The target is the toxin-antitoxin biofilm protein TabA, from Bacteroidales.

Target sequence: MILDSLKNGIKYASLNPGFAKAFEYLNNTDLSALAVGKVELDGSDLVVNIVDITGKPEDQARMETHQNFIDIQVPVGQAERMGWKAADKLADITEPYNEAKDVTFFGDKATCFIDVLPYEFAIFFPEDGHQPGISTGTYRKIIVKVRV

Starting binder sequence: GLSPEEQELRRMYVQRAYQLYQRAQERAARLGLDGAEAVMDLFFDDPDYIELQKHPEEYLRRLKAQQ

All structures and outcomes described here are predicted by computer, and none has been measured in an experiment.

## Trial 1

How does the starting binder respond to E37N, F44Y and Q53V together?

The calculation has no real preference, so the parent sequence stays. In the binder's second helix, Asn37 removes a negative charge from near target Glu64, while Tyr44 trades packing on target Asn49 for hydrogen bonds to it and to the Gly37 backbone. In the third helix, Val53 gives up glutamine's packing and backbone hydrogen bond at target Lys38. Binder Ala36 also leaves target Ile53. Gains and losses may cancel.

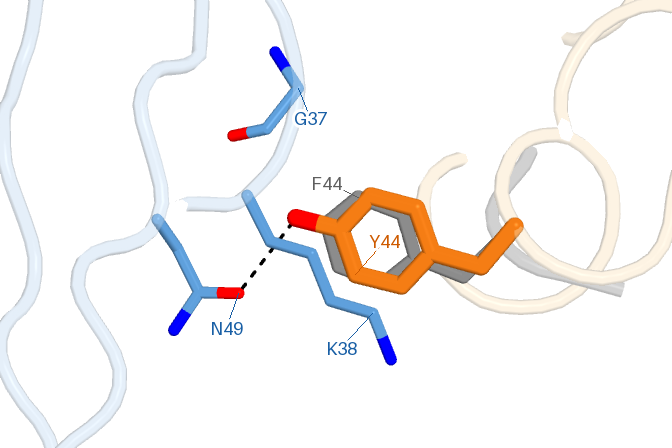
F44Y beside target Gly37, Lys38 and Asn49, with the old side chain in gray, the new one in orange and target residues in blue. Here and below, any dashes link polar atoms that lie close in one sampled model; only those that persist from model to model count as bonds in the text.

## Trial 2

What follows from Y21N, in the binder's first helix?

This mutation is favored by the calculation and enters the parent sequence. Tyr21 lay against target Val36, Val51 and Asp52, hydrogen bonding to the Asp52 backbone. Asn21 keeps all of this except the Val51 contact. Although binder Val14 leaves target Ala35, binder Gln25 now packs on target Ile53 and bonds to the backbone of Asp52 and Thr54. The smaller side chain probably lets Gln25 reach this strand.

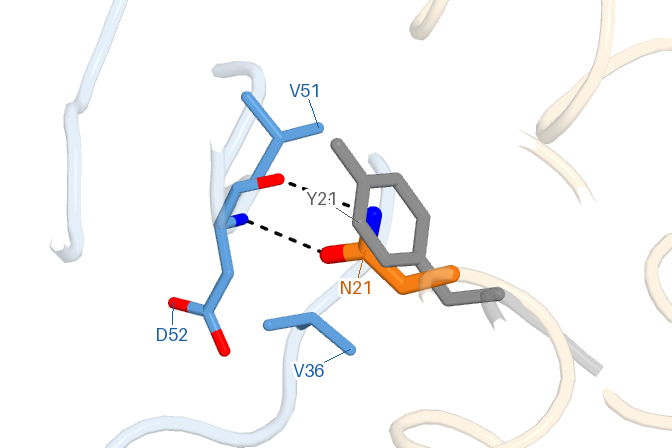
Y21N with target Val36, Val51 and Asp52.

## Trial 3

What happens when Q25W, V39R and F44E are combined?

The set is strongly disfavored by the calculation, which finds no reliable binding pose. Trp25 replaces the glutamine bonded to target Asp52 and Thr54, Arg39 replaces a valine that only grazed Asp52, and Glu44 puts a charge where phenylalanine covered target Gly37, Lys38 and Asn49. Losing either the hydrogen bonds or the aromatic packing could matter, but the effects cannot be separated.

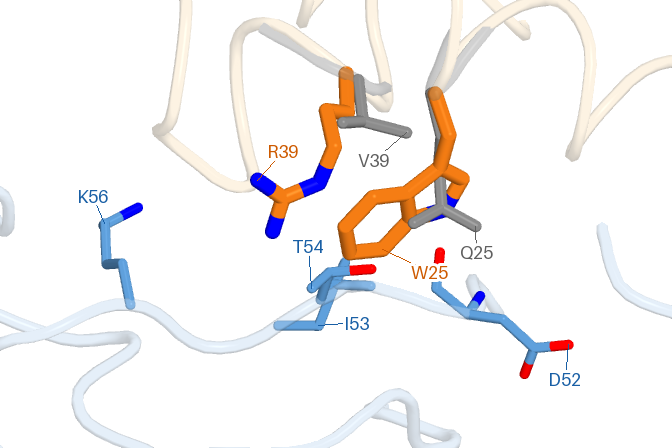
Q25W and V39R laid onto the parent's pose, near target Asp52, Ile53, Thr54 and Lys56.

## Trial 4

How does a binder carrying Y18E, E37D and K54E fare?

The calculation favors it, and all three mutations are carried forward. In the first helix, Tyr18 only brushed target Val36 and Asp52, whereas Glu18 forms a salt bridge with target Arg140. The shorter Asp37 escapes the like charge of target Asp71 but remains near Glu64, and in this model it loses the salt bridge to Lys145. Binder position 54 has no lasting contact before or after. The Arg140 pairing is a plausible contributor, though this trial does not isolate it.

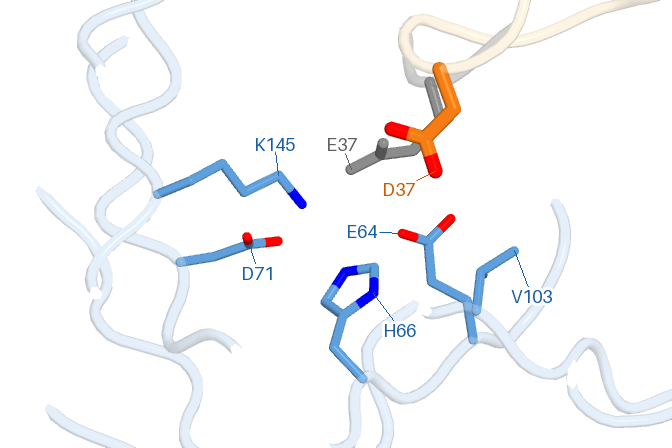
E37D among target Glu64, His66, Asp71, Val103 and Lys145.

## Trial 5

What does Q53K do in the binder's third helix?

Lysine is favored by the calculation and joins the parent sequence. Gln53 hydrogen bonded to the backbone of target Lys38, while Lys53 hardly reaches that residue. Binder Ala17 also loses its packing on target Val36. The contacts do not explain the gain, but they suggest that the glutamine's hydrogen bond is dispensable.

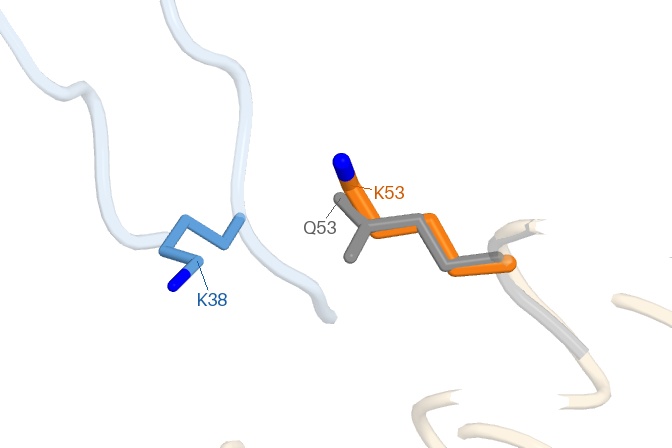
Q53K next to target Lys38.

## Trial 6

What is the effect of N21S?

Serine is heavily disfavored by the calculation, so Asn21 remains. Asparagine packed on target Asp52 and bonded to its backbone, but Ser21 rests against Val36 instead. Binder Gln25 now packs on Asp52, losing its backbone bonds to Asp52 and Thr54 and its contact with Ile53. Serine seems too short to hold the helix in place along this strand, so small size alone is not enough.

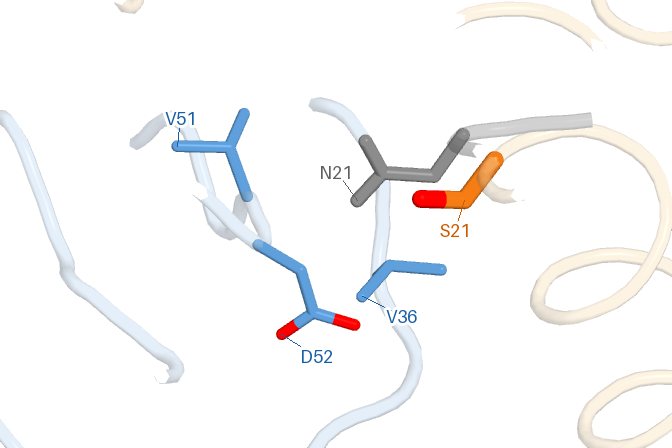
N21S with target Val36, Val51 and Asp52.

## Trial 7

How is F43Y, in the binder's second helix, received?

The calculation disfavors it by a wide margin and yields no dependable pose. Phe43, which is kept, lies against target Val36, Gly37 and Val51, a largely nonpolar patch. Tyrosine adds only a hydroxyl, but that group may have neither room nor a hydrogen-bonding partner there.

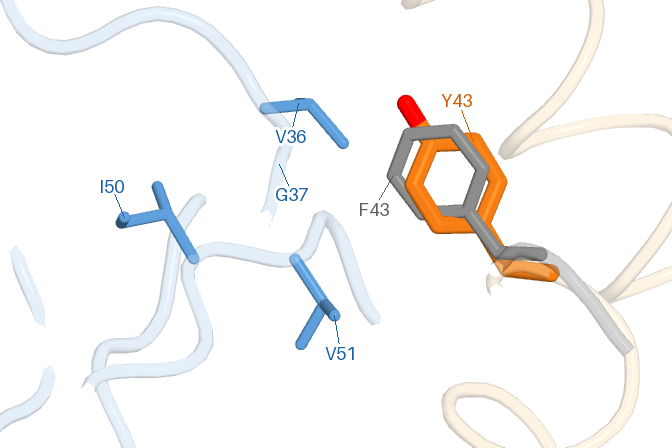
F43Y beside target Val36, Gly37, Ile50 and Val51.

## Trial 8

What comes of R10F, in the binder's first helix?

The mutation is sharply disfavored by the calculation, and the binder's placement becomes uncertain. Arg10 hydrogen bonds to the backbone of target Ala33. A phenylalanine side chain cannot donate such a bond and lacks arginine's flexible reach, which may leave this end of the helix unanchored. The parent sequence keeps Arg10.

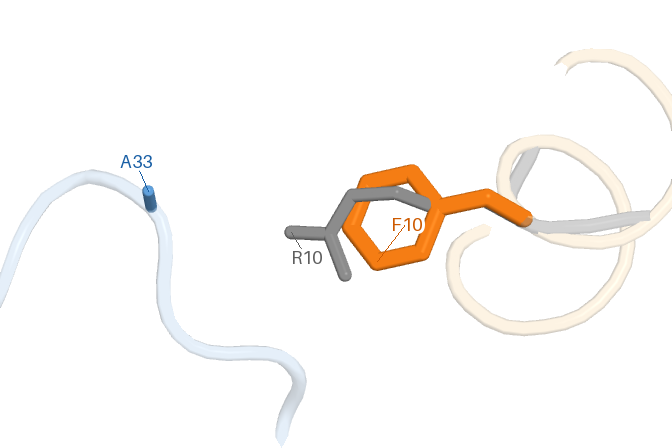
R10F laid onto the parent's pose, near target Ala33.

## Trial 9

What happens if N21Y restores the starting residue?

The reversal is strongly disfavored by the calculation and is dropped. Tyr21 keeps the bond to the target Asp52 backbone and adds packing on Val36 and Val51. However, binder Gln25 loses its backbone bonds to Asp52 and Thr54 and its packing on Ile53, while binder Glu18 moves against Val36 and near the like charge of Asp52. Mirroring trial 2, the ring appears to gain contacts at the expense of Gln25.

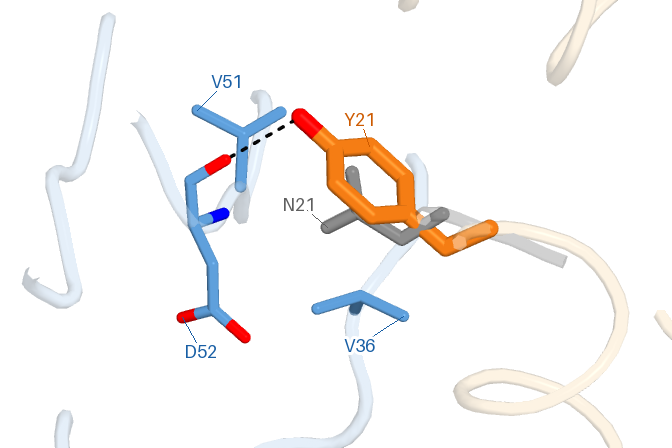
N21Y with target Val36, Val51 and Asp52.

## Trial 10

How do R10Q, F43V and Y49V perform as a group?

They are greatly disfavored by the calculation, with no trustworthy pose, and none is kept. Gln10 is shorter than the arginine that reached the target Ala33 backbone. Val43 offers less surface to target Val36, Gly37 and Val51. In the third helix, Val49 removes a tyrosine that lay on target Gly37 and bonded to the Lys38 backbone. Any of these truncations could be responsible.

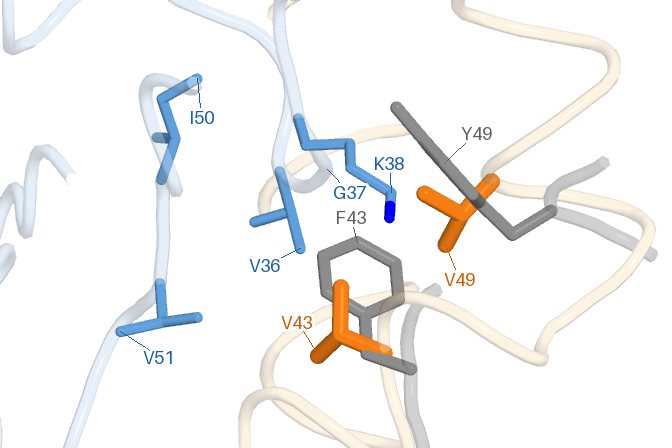
F43V and Y49V facing target Val36, Gly37, Lys38, Ile50 and Val51.

## Trial 11

Does L33K, in the loop after the binder's first helix, make a difference?

Yes, it is disfavored by the calculation, and Leu33 stays. Neither leucine nor lysine holds a steady contact with the target, yet binder Arg10 loses its bond to the target Ala33 backbone. The cause is unclear from the contacts, though leucine may help support the binder's own fold.

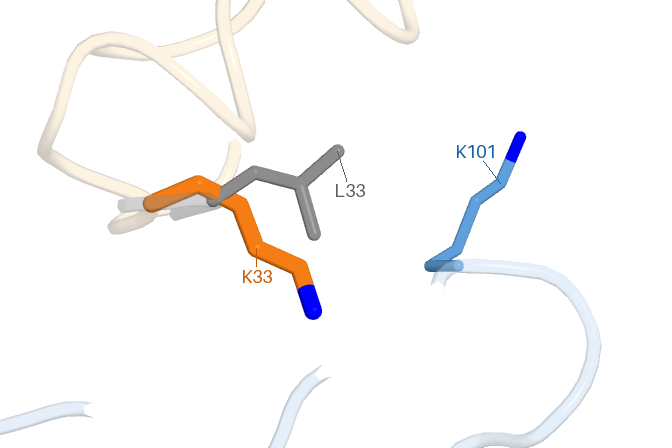
L33K with target Lys101.

## Trial 12

What results from Y13F, Q25N and F44K?

The calculation strongly disfavors the trio and cannot place the binder with confidence, leaving the parent sequence unchanged. Phe13 removes the hydroxyl from a ring that packed on target Ala35. Asn25 retains an amide but may fall short of target Asp52 and Thr54. Lys44 replaces aromatic packing with a positive charge near target Lys38. No single mutation can be blamed.

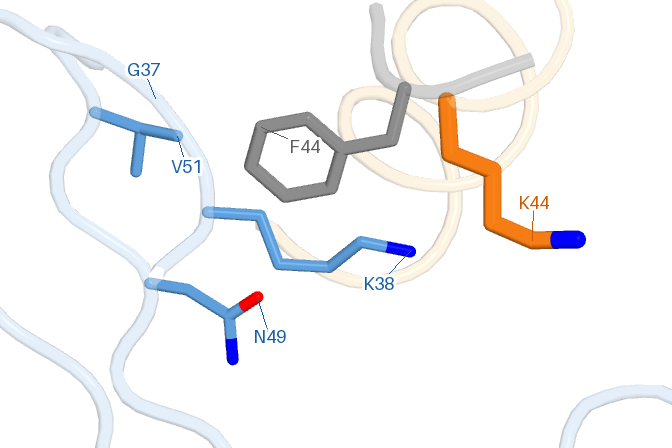
F44K laid onto the parent's pose, by target Gly37, Lys38, Asn49 and Val51.

## Trial 13

How does the binder's loop take G35M?

Methionine is severely disfavored by the calculation, and no convincing pose emerges. Gly35, which is retained, makes only glancing contact with target Lys56. A long side chain might crowd the target here, or the loop may need a backbone shape that glycine adopts more easily than other residues.

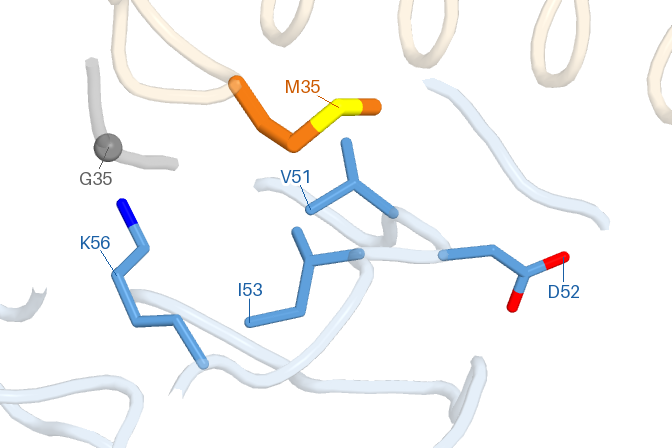
G35M laid onto the parent's pose, near target Val51, Asp52, Ile53 and Lys56.

## Trial 14

What do E18Y, N21R and Q25F do to the binder's first helix?

This combination is strongly disfavored by the calculation, gives no credible pose and is set aside. Tyr18 cannot form the salt bridge to target Arg140, Arg21 is much longer than the asparagine fitted against Asp52, and Phe25 has no amide for bonding to Asp52 and Thr54. Each disturbs a polar contact, but their shares are unknown.

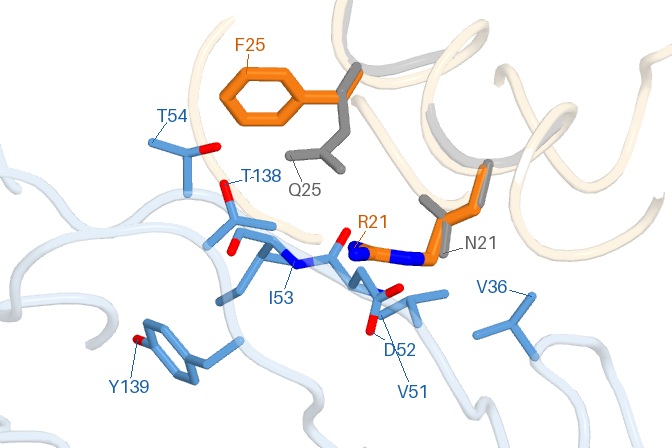
N21R and Q25F laid onto the parent's pose, near target Val36, Val51, Asp52, Ile53 and Thr54.

## Trial 15

What is the outcome of Q25H?

Histidine is disfavored by the calculation, and by a large amount, so Gln25 stays. His25 still bonds to the target Asp52 backbone but loses glutamine's contacts with Ile53 and Thr54. Binder Asn21 trades its packing and backbone bond at Asp52 for a bond to that residue's side chain. Binder Glu18 approaches the like charge of Asp52, and Arg10 releases target Ala33. The rigid ring seems unable to span the strand as glutamine does, shifting the helix.

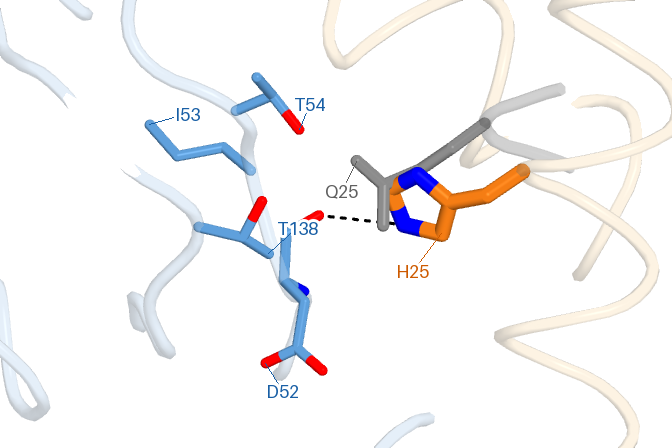
Q25H with target Asp52, Ile53, Thr54 and Thr138.

## Trial 16

What does E18Y do on its own?

The calculation disfavors it heavily and settles on no reliable pose, so Glu18 is kept. Tyrosine removes the negative charge that paired with target Arg140. Earlier designs did hold a pose with Tyr18, so the salt bridge appears especially important alongside the other mutations now in the parent sequence.

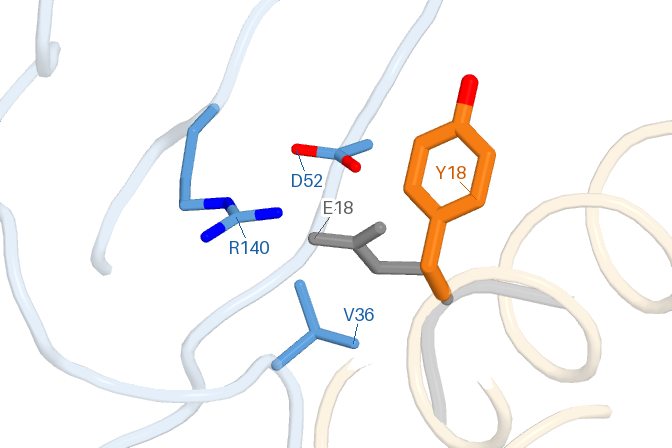
E18Y laid onto the parent's pose, near target Val36, Asp52 and Arg140.

## The resulting design

The best design overall comes from trial 5 and carries Y18E, Y21N, E37D, Q53K and K54E. The calculation favors it greatly over the start and models its interface with confidence.

Final binder sequence: GLSPEEQELRRMYVQRAEQLNQRAQERAARLGLDGADAVMDLFFDDPDYIELKEHPEEYLRRLKAQQ

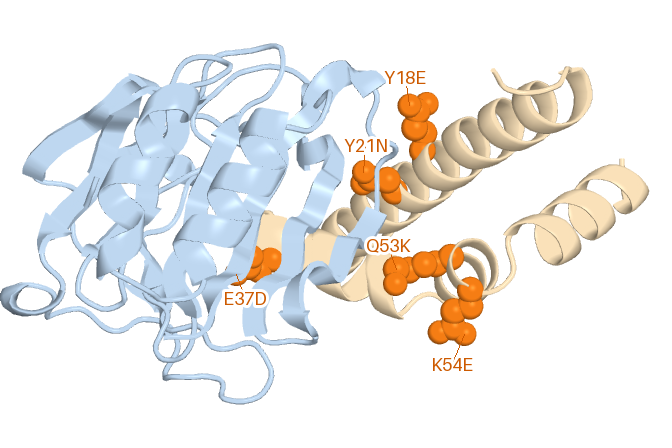
The final complex, with the target in pale blue, the binder in pale orange and side chains that differ from the start as orange spheres.

## What the target wants

The predictions favor precisely sized polar side chains along the binder's first helix. Asn21 and Gln25 bond to the backbone of the target strand from Asp52 to Thr54, Glu18 pairs with target Arg140, and Arg10 reaches the Ala33 backbone. Binder Tyr13 rests on target Ala35.

Nonpolar and aromatic residues carry the rest of the modelled interface. Binder Met40, Phe43, Phe44 and Tyr49 cover target Val36 through Lys38, Asn49, Val51 and Ile143, and binder Ala36 meets target Ile53. In the final model, binder Asp34 pairs with target Lys56 and Arg62, while Asp37 pairs with Lys145 despite lying near Glu64. Lysine is preferred to glutamine at binder position 53, for no evident reason.

The predictions argue against serine or tyrosine at binder position 21, histidine at 25, phenylalanine at 10, and tyrosine at 18 or 43. They also favor leaving the loop's Leu33 and Gly35 alone, although these hardly meet the target. Charged residues at position 44 are suspect, but appear only in combinations. Above all, the predictions favor side chains that let Asn21 and Gln25 engage the target strand together.